The chemical problem at this site on a bacterial polyketide cyclase is to satisfy a mixed surface. Its loops expose backbone groups and nonpolar side chains beside charged ones, and neighboring helices add more of both. A binder has to cover the greasy parts while compensating for the water it strips from the polar ones. Here the binder is an antibody Fv. All structures and effects described come from a predictive model, and no binding has been measured.

Target sequence: MNVVDTLTIDAPRDRIFDTFADLTQWPRILPDTVGVEVLYHDGFNQEFTMTVLRPAGEETVHGFRYLRRPHQLELVQTTPPPIMTYMNGVWDFTTNQDGSTVVTASRVFELRSVEDGGPAGDEAQFAEKLRGLLHHNLTLFKEAIENA

Starting design: VH: EVQLLESGGGLVQPGGSLRLSCAASGFDVDDSDLSWVRQAPGKGLEWVSSIDWLFDETYYADSVKGRFTISRDNSKNTLYLQMNSLRAEDTAVYYCARWRGFGGRNPGPSEVWGQGTTVTVSS VL: QAVLTQPASLSASPGASASLTCTLRSGIGVDIKAVYWYQQKPGSPPQYLLRYKSESNKQQGSGVPSRFSGSKDASANAGILLISGLQSEDEADYYCMIATGNENVFGGGTKLTVL

This is the structural model for those sequences.
Amino acid sequence: MNVVDTLTIDAPRDRIFDTFADLTQWPRILPDTVGVEVLYHDGFNQEFTMTVLRPAGEETVHGFRYLRRPHQLELVQTTPPPIMTYMNGVWDFTTNQDGSTVVTASRVFELRSVEDGGPAGDEAQFAEKLRGLLHHNLTLFKEAIENA
Amino acid sequence: EVQLLESGGGLVQPGGSLRLSCAASGFDVDDSDLSWVRQAPGKGLEWVSSIDWLFDETYYADSVKGRFTISRDNSKNTLYLQMNSLRAEDTAVYYCARWRGFGGRNPGPSEVWGQGTTVTVSS
Amino acid sequence: QAVLTQPASLSASPGASASLTCTLRSGIGVDIKAVYWYQQKPGSPPQYLLRYKSESNKQQGSGVPSRFSGSKDASANAGILLISGLQSEDEADYYCMIATGNENVFGGGTKLTVL
């Protein structure tokens, strides 16, 4: 399955990319991100942990990010959510003619079957919920970047 | 307009079972992060269990793991807490709460609590 | 060892300010935690007041007056609820809460008396 959301940010592409790439900014921009640790960084590859606030606690996730400056940032999680067999993310950054930047966030994932612990509900409704989350996060980055 | 109403409390013997219900109105349970929190007589608040809106992940306090099960029925717009192997220390008022909504009729970071339902575990 | 420690009681005069503390156990740094605050009056369910992680990551509960605010004292490893312009209706029990990885934990509560 694939979900996609797109938002225009009024800033140069390099500045937007560098904000998304700087994991140390994420707790300030995303209220549910309460901690970040960068384990490795060489300008092209990142290994990190991120602590995310959940309704019942904190979850520390581990992942890799691949930096293709200035146009793409890819995320690979080592442990998907329990209802999924995998989930990966991509951010694409495209310059408009007016100097603004289109940011496209996508997630690629597969749900487990009901027998394997997957959700019994409507997959389309689930995908729309996830797209709503992507939109919310893009809006927070837009506000942070445009008001900086 | 946003309301939560708990029911299903009562007197039960140790080792018994109860199922608590929390009927929601003014928002959708399938678009919300939801919790059960309890308060023993004259004591403070103790978190019991939560369910995540997006991934349906469930969380339990160590004191209730393996005995309690949180669930929801979207067709009835209702949250449940199945309580098994009840002990005297489970005696409390049980509240359901919404931490936040993510879509549907009432999105946003507003937290809502029900009035509570009383569970008494006594021989 | 209790994860969160709150003083059992606090008294303050009408119109003054009250500073309610929520101290985290050694090994849990307050700087990385969002601290949640709740008010509970006798016979009523708790009411969410606010959440504070930092000045750029905070939230006021719906309908909660701005005289309620959150902060932190890093040297004391504590979250702080400040109530300014105290009113008689502010007399209540106050609880803090944090997430600790796989559970939420409440403090023991502080009974605020306005006299």

Numbering runs sequentially along each chain rather than by an antibody scheme. Binder residues are marked heavy or light, and all others belong to the target. Each mutant is made from and compared with the current lead, initially the starting design.

Q: Heavy D33, in CDR-H1, rests against the target's loop residue P55. What comes of D to Y at position 33?

A: The mutant is predicted to bind worse and is set aside. The model cannot place it reliably, so its contacts are unknown. A bulky ring may fit poorly where a short acidic side chain sat.

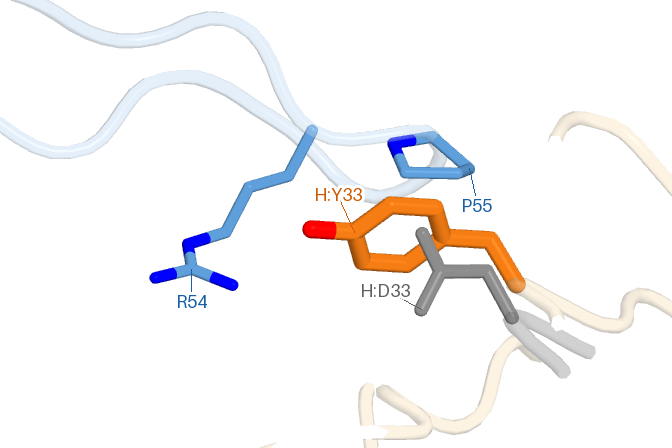
D to Y at heavy position 33 near R54 and P55, with the old side chain gray, the new one orange and target residues blue. Throughout, dashed lines are the polar contacts of just the one model drawn; only those that persist from model to model count as bonds in the text.

Q: Light N104, in CDR-L3, hydrogen-bonds to the backbone of P55 and lies against A56. How does N to V at position 104 fare?

A: The calculation disfavors it, and the asparagine stays. No dependable pose emerges, but valine's side chain cannot donate a hydrogen bond, which is a plausible cause.

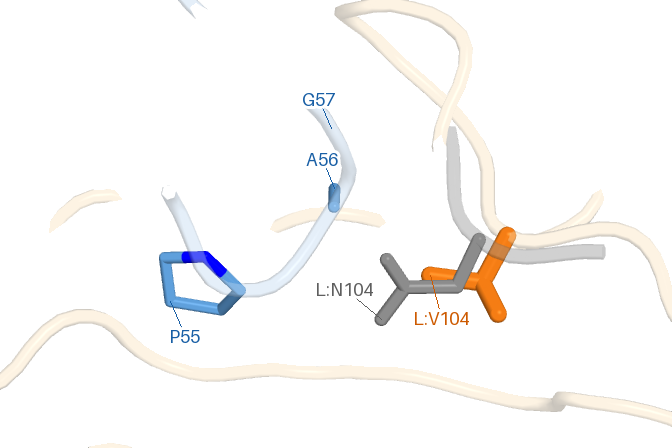
N to V at light position 104, beside P55, A56 and G57.

Q: Light N57, in CDR-L2, only grazes P27 and T33. What if N to V at position 57 is combined with N to V at light position 104, the contact to P55 and A56?

A: The pair is inferior by the score and is dropped. Its placement is uncertain. Because the substitution at light 104 is disfavored alone, this says little about light 57.

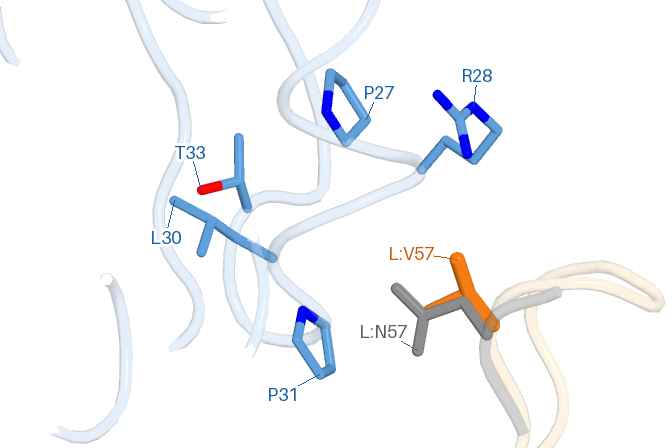
N to V at light position 57, with the mutant laid onto the earlier design's pose near P27, P31 and T33.

Q: Heavy D33 contacts P55, while light Y36, in CDR-L1, leans on L53. What follows from D to I at heavy position 33 together with Y to R at light position 36?

A: This mutant is predicted to bind far worse, and neither substitution is kept. It yields no trustworthy pose. Removing the aspartate or putting a charge beside a leucine could each be costly, and their effects cannot be separated.

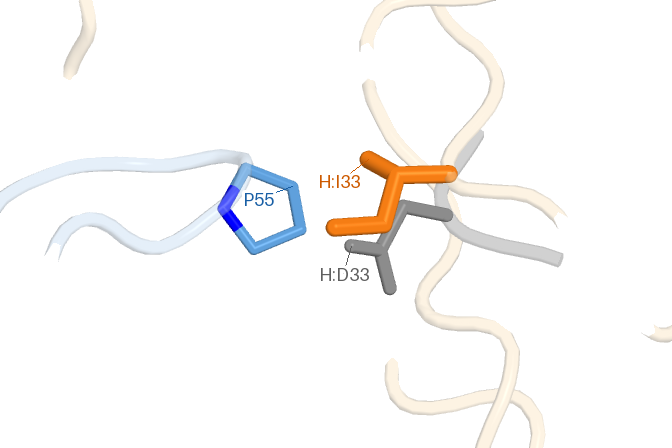
D to I at heavy position 33, next to P55.

Q: Heavy D56, in CDR-H2, has no consistent contact with the target. What does D to P at position 56 do?

A: It is predicted to boost binding, and the mutant becomes the current lead. The proline settles against I83 and P119, and heavy D30 gains a salt bridge with K129. A nonpolar ring probably suits these neighbors better than a carboxylate, and it may also stiffen the binder's loop.

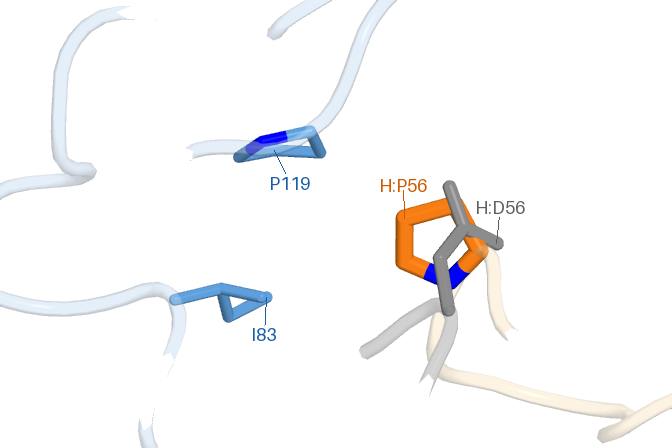
D to P at heavy position 56, with I83 and P119.

Q: Heavy F102, in CDR-H3, brushes D32. How does F to W at position 102 compare?

A: The calculation favors it, so tryptophan joins heavy P56 in the current lead. The new residue makes a backbone hydrogen bond to D32 and lies against the helix residues L133 and H136. Either the larger ring's contacts or a better-placed backbone could account for the gain.

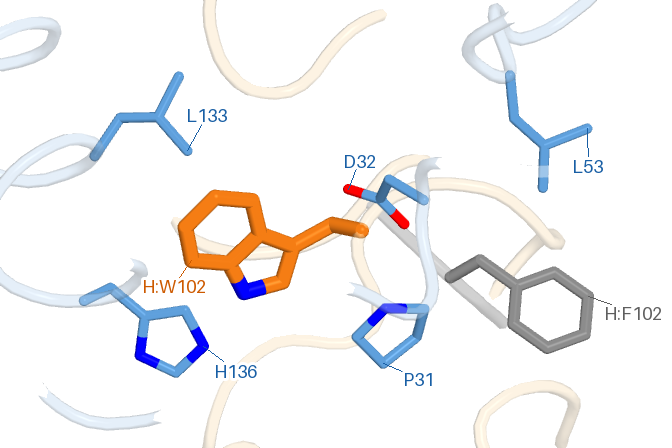
F to W at heavy position 102, among D32, L133 and H136.

Q: Next door, heavy G103 makes a backbone hydrogen bond to D32. What is the effect of G to R at position 103?

A: It is predicted to be harmless but brings no advantage, so glycine remains. The arginine lacks that bond and just skims P31, suggesting that this particular bond is dispensable.

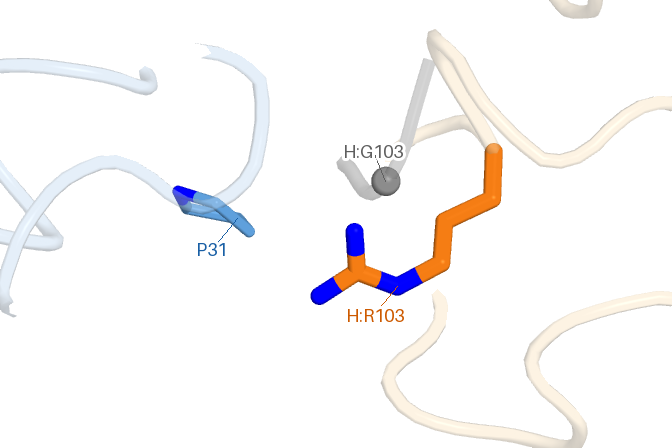
G to R at heavy position 103 near P31, with the old binder laid onto the new pose.

Q: Heavy W102 touches L133 and H136 and bonds through its backbone to D32. What happens with W to S at position 102?

A: The two are about level by the score, and the current lead keeps tryptophan. Serine retains the bond to D32 but gives up the helix contacts. Elsewhere, hydrogen bonds appear to the target backbone at P31, V34 and P55, while salt bridges to K129 and E58 disappear. Since serine and tryptophan share a backbone bond that phenylalanine lacks, loop placement may matter more here than ring size.

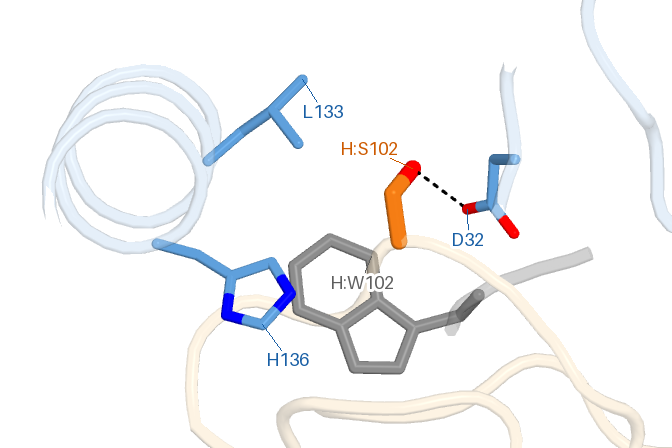
W to S at heavy position 102, with D32, L133 and H136.

Q: Heavy D52, in CDR-H2, sits against P55. Where does D to V at position 52 lead?

A: It is predicted to diminish binding sharply and is discarded. The model finds no convincing pose, so contacts offer no explanation. One possibility is that valine, which branches close to the backbone, has an awkward shape for this position.

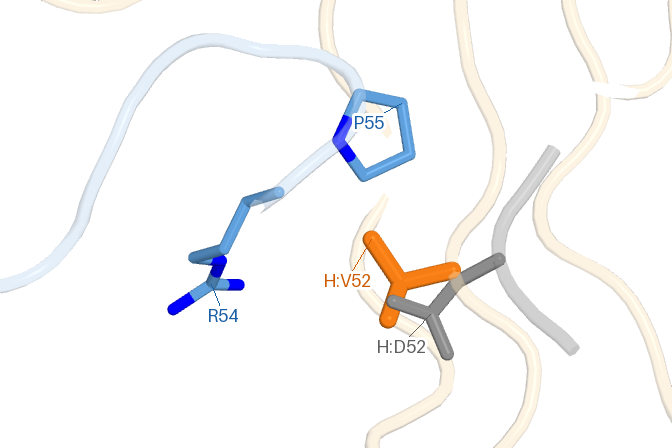
D to V at heavy position 52, beside R54 and P55.

Q: Heavy F55, also in CDR-H2, nestles against R54, I83 and F126. What about F to D at position 55?

A: The calculation strongly disfavors it, and phenylalanine is retained. The binder shifts, leaving the aspartate in only faint contact with I83, P119 and F126. The salt bridge from heavy D30 to K129 and hydrogen bonds to the R54 and P55 backbone are lost, although heavy R100 gains a salt bridge with D32. This largely hydrophobic patch probably needs cover that a small charged group cannot supply.

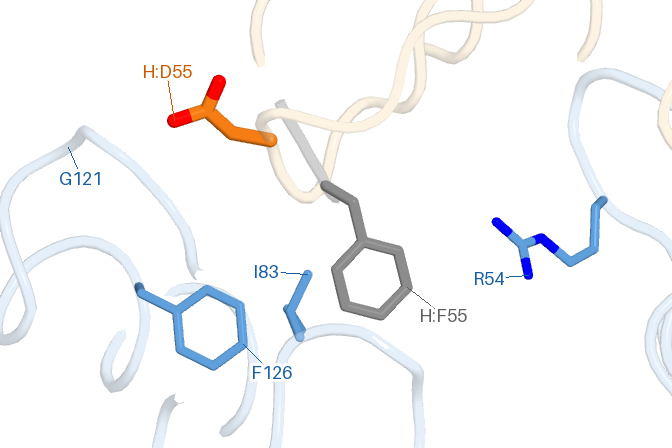
F to D at heavy position 55, among R54, I83 and F126.

Q: Heavy D52 meets P55, and light A34, in CDR-L1, scarcely reaches E58. What results from D to F at heavy position 52 plus A to V at light position 34?

A: This mutant is predicted to bind far better, and both substitutions enter the current lead. Heavy F52 lies against R54 as well as P55, and light V34 meets the target's own V34. Heavy S50 and light R51 gain hydrogen bonds to the backbone of P55 and P31, respectively, while heavy R100 loses its bond to R54. Light K33 replaces light K53 as the salt-bridge partner of E58. Both new side chains plausibly bury more nonpolar surface, but neither can be credited alone.

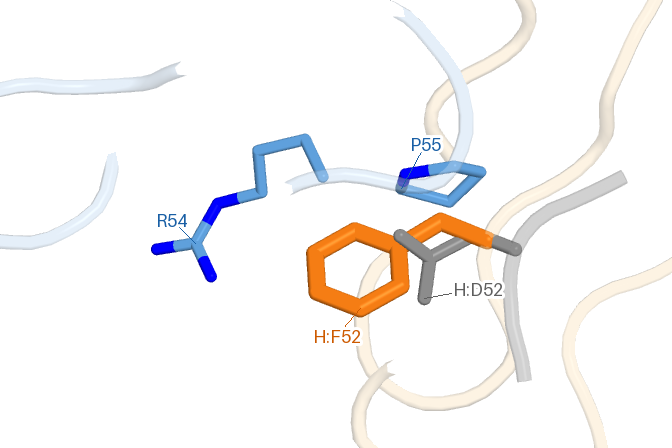
D to F at heavy position 52, with R54 and P55.

Q: Heavy W53, in CDR-H2, covers K129 and L133 and makes a backbone hydrogen bond to K129. How does W to A at position 53 turn out?

A: It is far inferior by the score, so tryptophan stays. Alanine preserves the backbone bond but loses the packing. Heavy L54 picks up L133, while contacts with R28, P31 and P55 are lost elsewhere. The large ring appears to brace the binder against the helix.

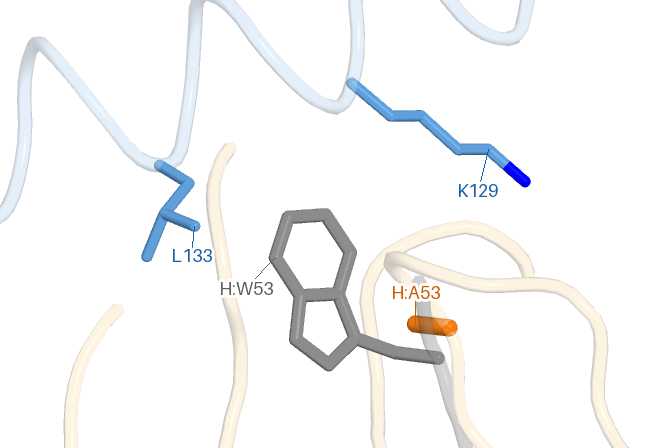
W to A at heavy position 53, beside K129 and L133.

Q: In the current lead, heavy D33 still rests on P55. What does D to T at position 33 bring?

A: The substitution is predicted to be very harmful and is not adopted. Threonine still touches P55, but heavy S50 loses its bond to that residue's backbone and heavy F52 loses contact with R54. With tyrosine also disfavored here, aspartate may help organize its neighbors in a way that its direct contact does not reveal.

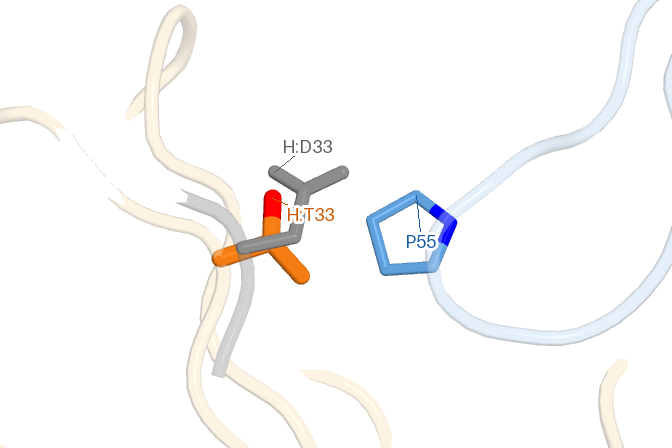
D to T at heavy position 33, next to P55.

Q: Light N102, in CDR-L3, makes only glancing contact with A56 and G57. What is expected from N to G at position 102?

A: Binding is predicted to diminish, and asparagine is kept. Glycine makes the same faint contacts, but light G101 loses its backbone hydrogen bond with E58, and light N57 no longer rests on P31. Added flexibility may unsettle the loop.

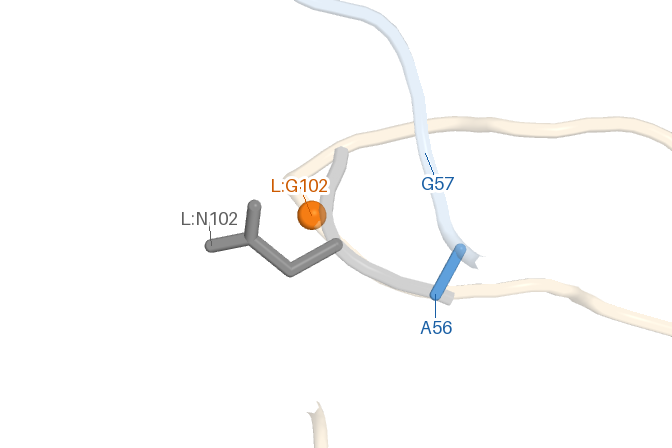
N to G at light position 102, near A56 and G57.

Q: Heavy F52 spans R54 and P55. What does the added hydroxyl of F to Y at position 52 do?

A: The calculation has no clear preference, and phenylalanine stays. Tyrosine keeps both contacts and adds a hydrogen bond to R54, while heavy W99 loses its bond to the P55 backbone. The shared aromatic ring seems to be what counts.

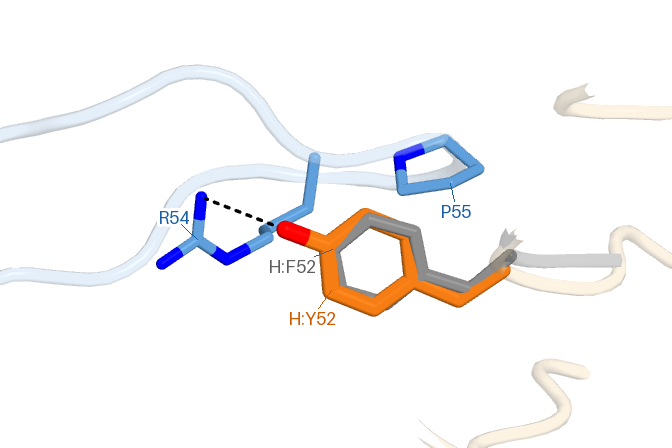
F to Y at heavy position 52, with R54 and P55.

Q: Heavy W99, in CDR-H3, presses on P55 and hydrogen-bonds to its backbone. How does W to V at position 99 fare?

A: Predicted binding is essentially unchanged, and the current lead stands. Valine makes no lasting target contact, so the contacts do not explain the tolerance. Perhaps the other residues around P55 suffice.

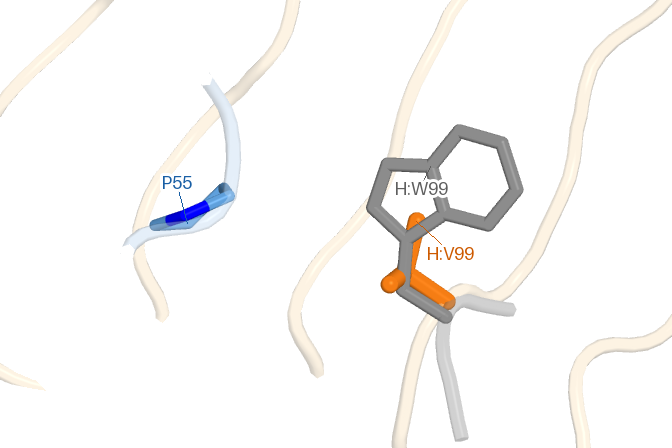
W to V at heavy position 99, near P55.

The best design overall carries D to F at position 52, D to P at position 56 and F to W at position 102 in the heavy chain, with A to V at position 34 in the light chain. It is predicted to bind far better than the start, and its interface is modelled with confidence.

Final design: VH: EVQLLESGGGLVQPGGSLRLSCAASGFDVDDSDLSWVRQAPGKGLEWVSSIFWLFPETYYADSVKGRFTISRDNSKNTLYLQMNSLRAEDTAVYYCARWRGWGGRNPGPSEVWGQGTTVTVSS VL: QAVLTQPASLSASPGASASLTCTLRSGIGVDIKVVYWYQQKPGSPPQYLLRYKSESNKQQGSGVPSRFSGSKDASANAGILLISGLQSEDEADYYCMIATGNENVFGGGTKLTVL

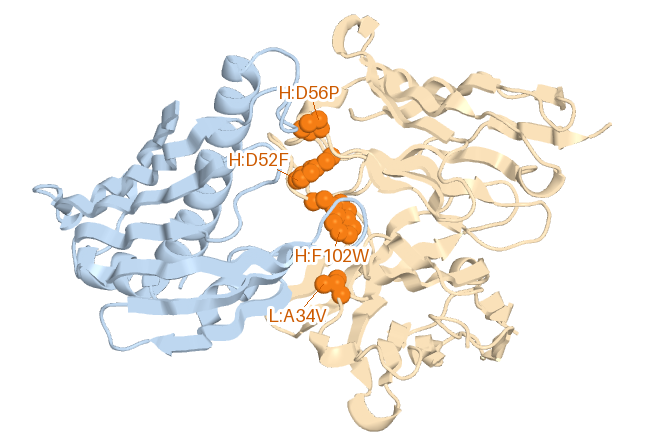
The whole final complex, with the target pale blue, the binder pale orange and side chains that differ from the start as orange spheres.

The predictions favor a binder that encloses the target stretch from R54 to E58 with both packing and hydrogen bonds. That means phenylalanine or tyrosine at heavy 52, seen only alongside valine at light 34, together with aspartate at heavy 33 and asparagines at light 102 and 104. Around I83 they favor the nonpolar rings of heavy F55 and heavy P56, and against K129 and L133 the broad face of heavy W53. CDR-H3 is more forgiving: heavy 99 accepts valine, heavy 103 accepts arginine, and heavy 102 does about equally well with tryptophan or serine, both making a backbone bond to D32.

The calculations argue against an acid at heavy 55, a small side chain at heavy 53, valine at heavy 52 or light 104, and glycine at light 102. They also discourage replacing heavy D33, however modest its direct contact looks.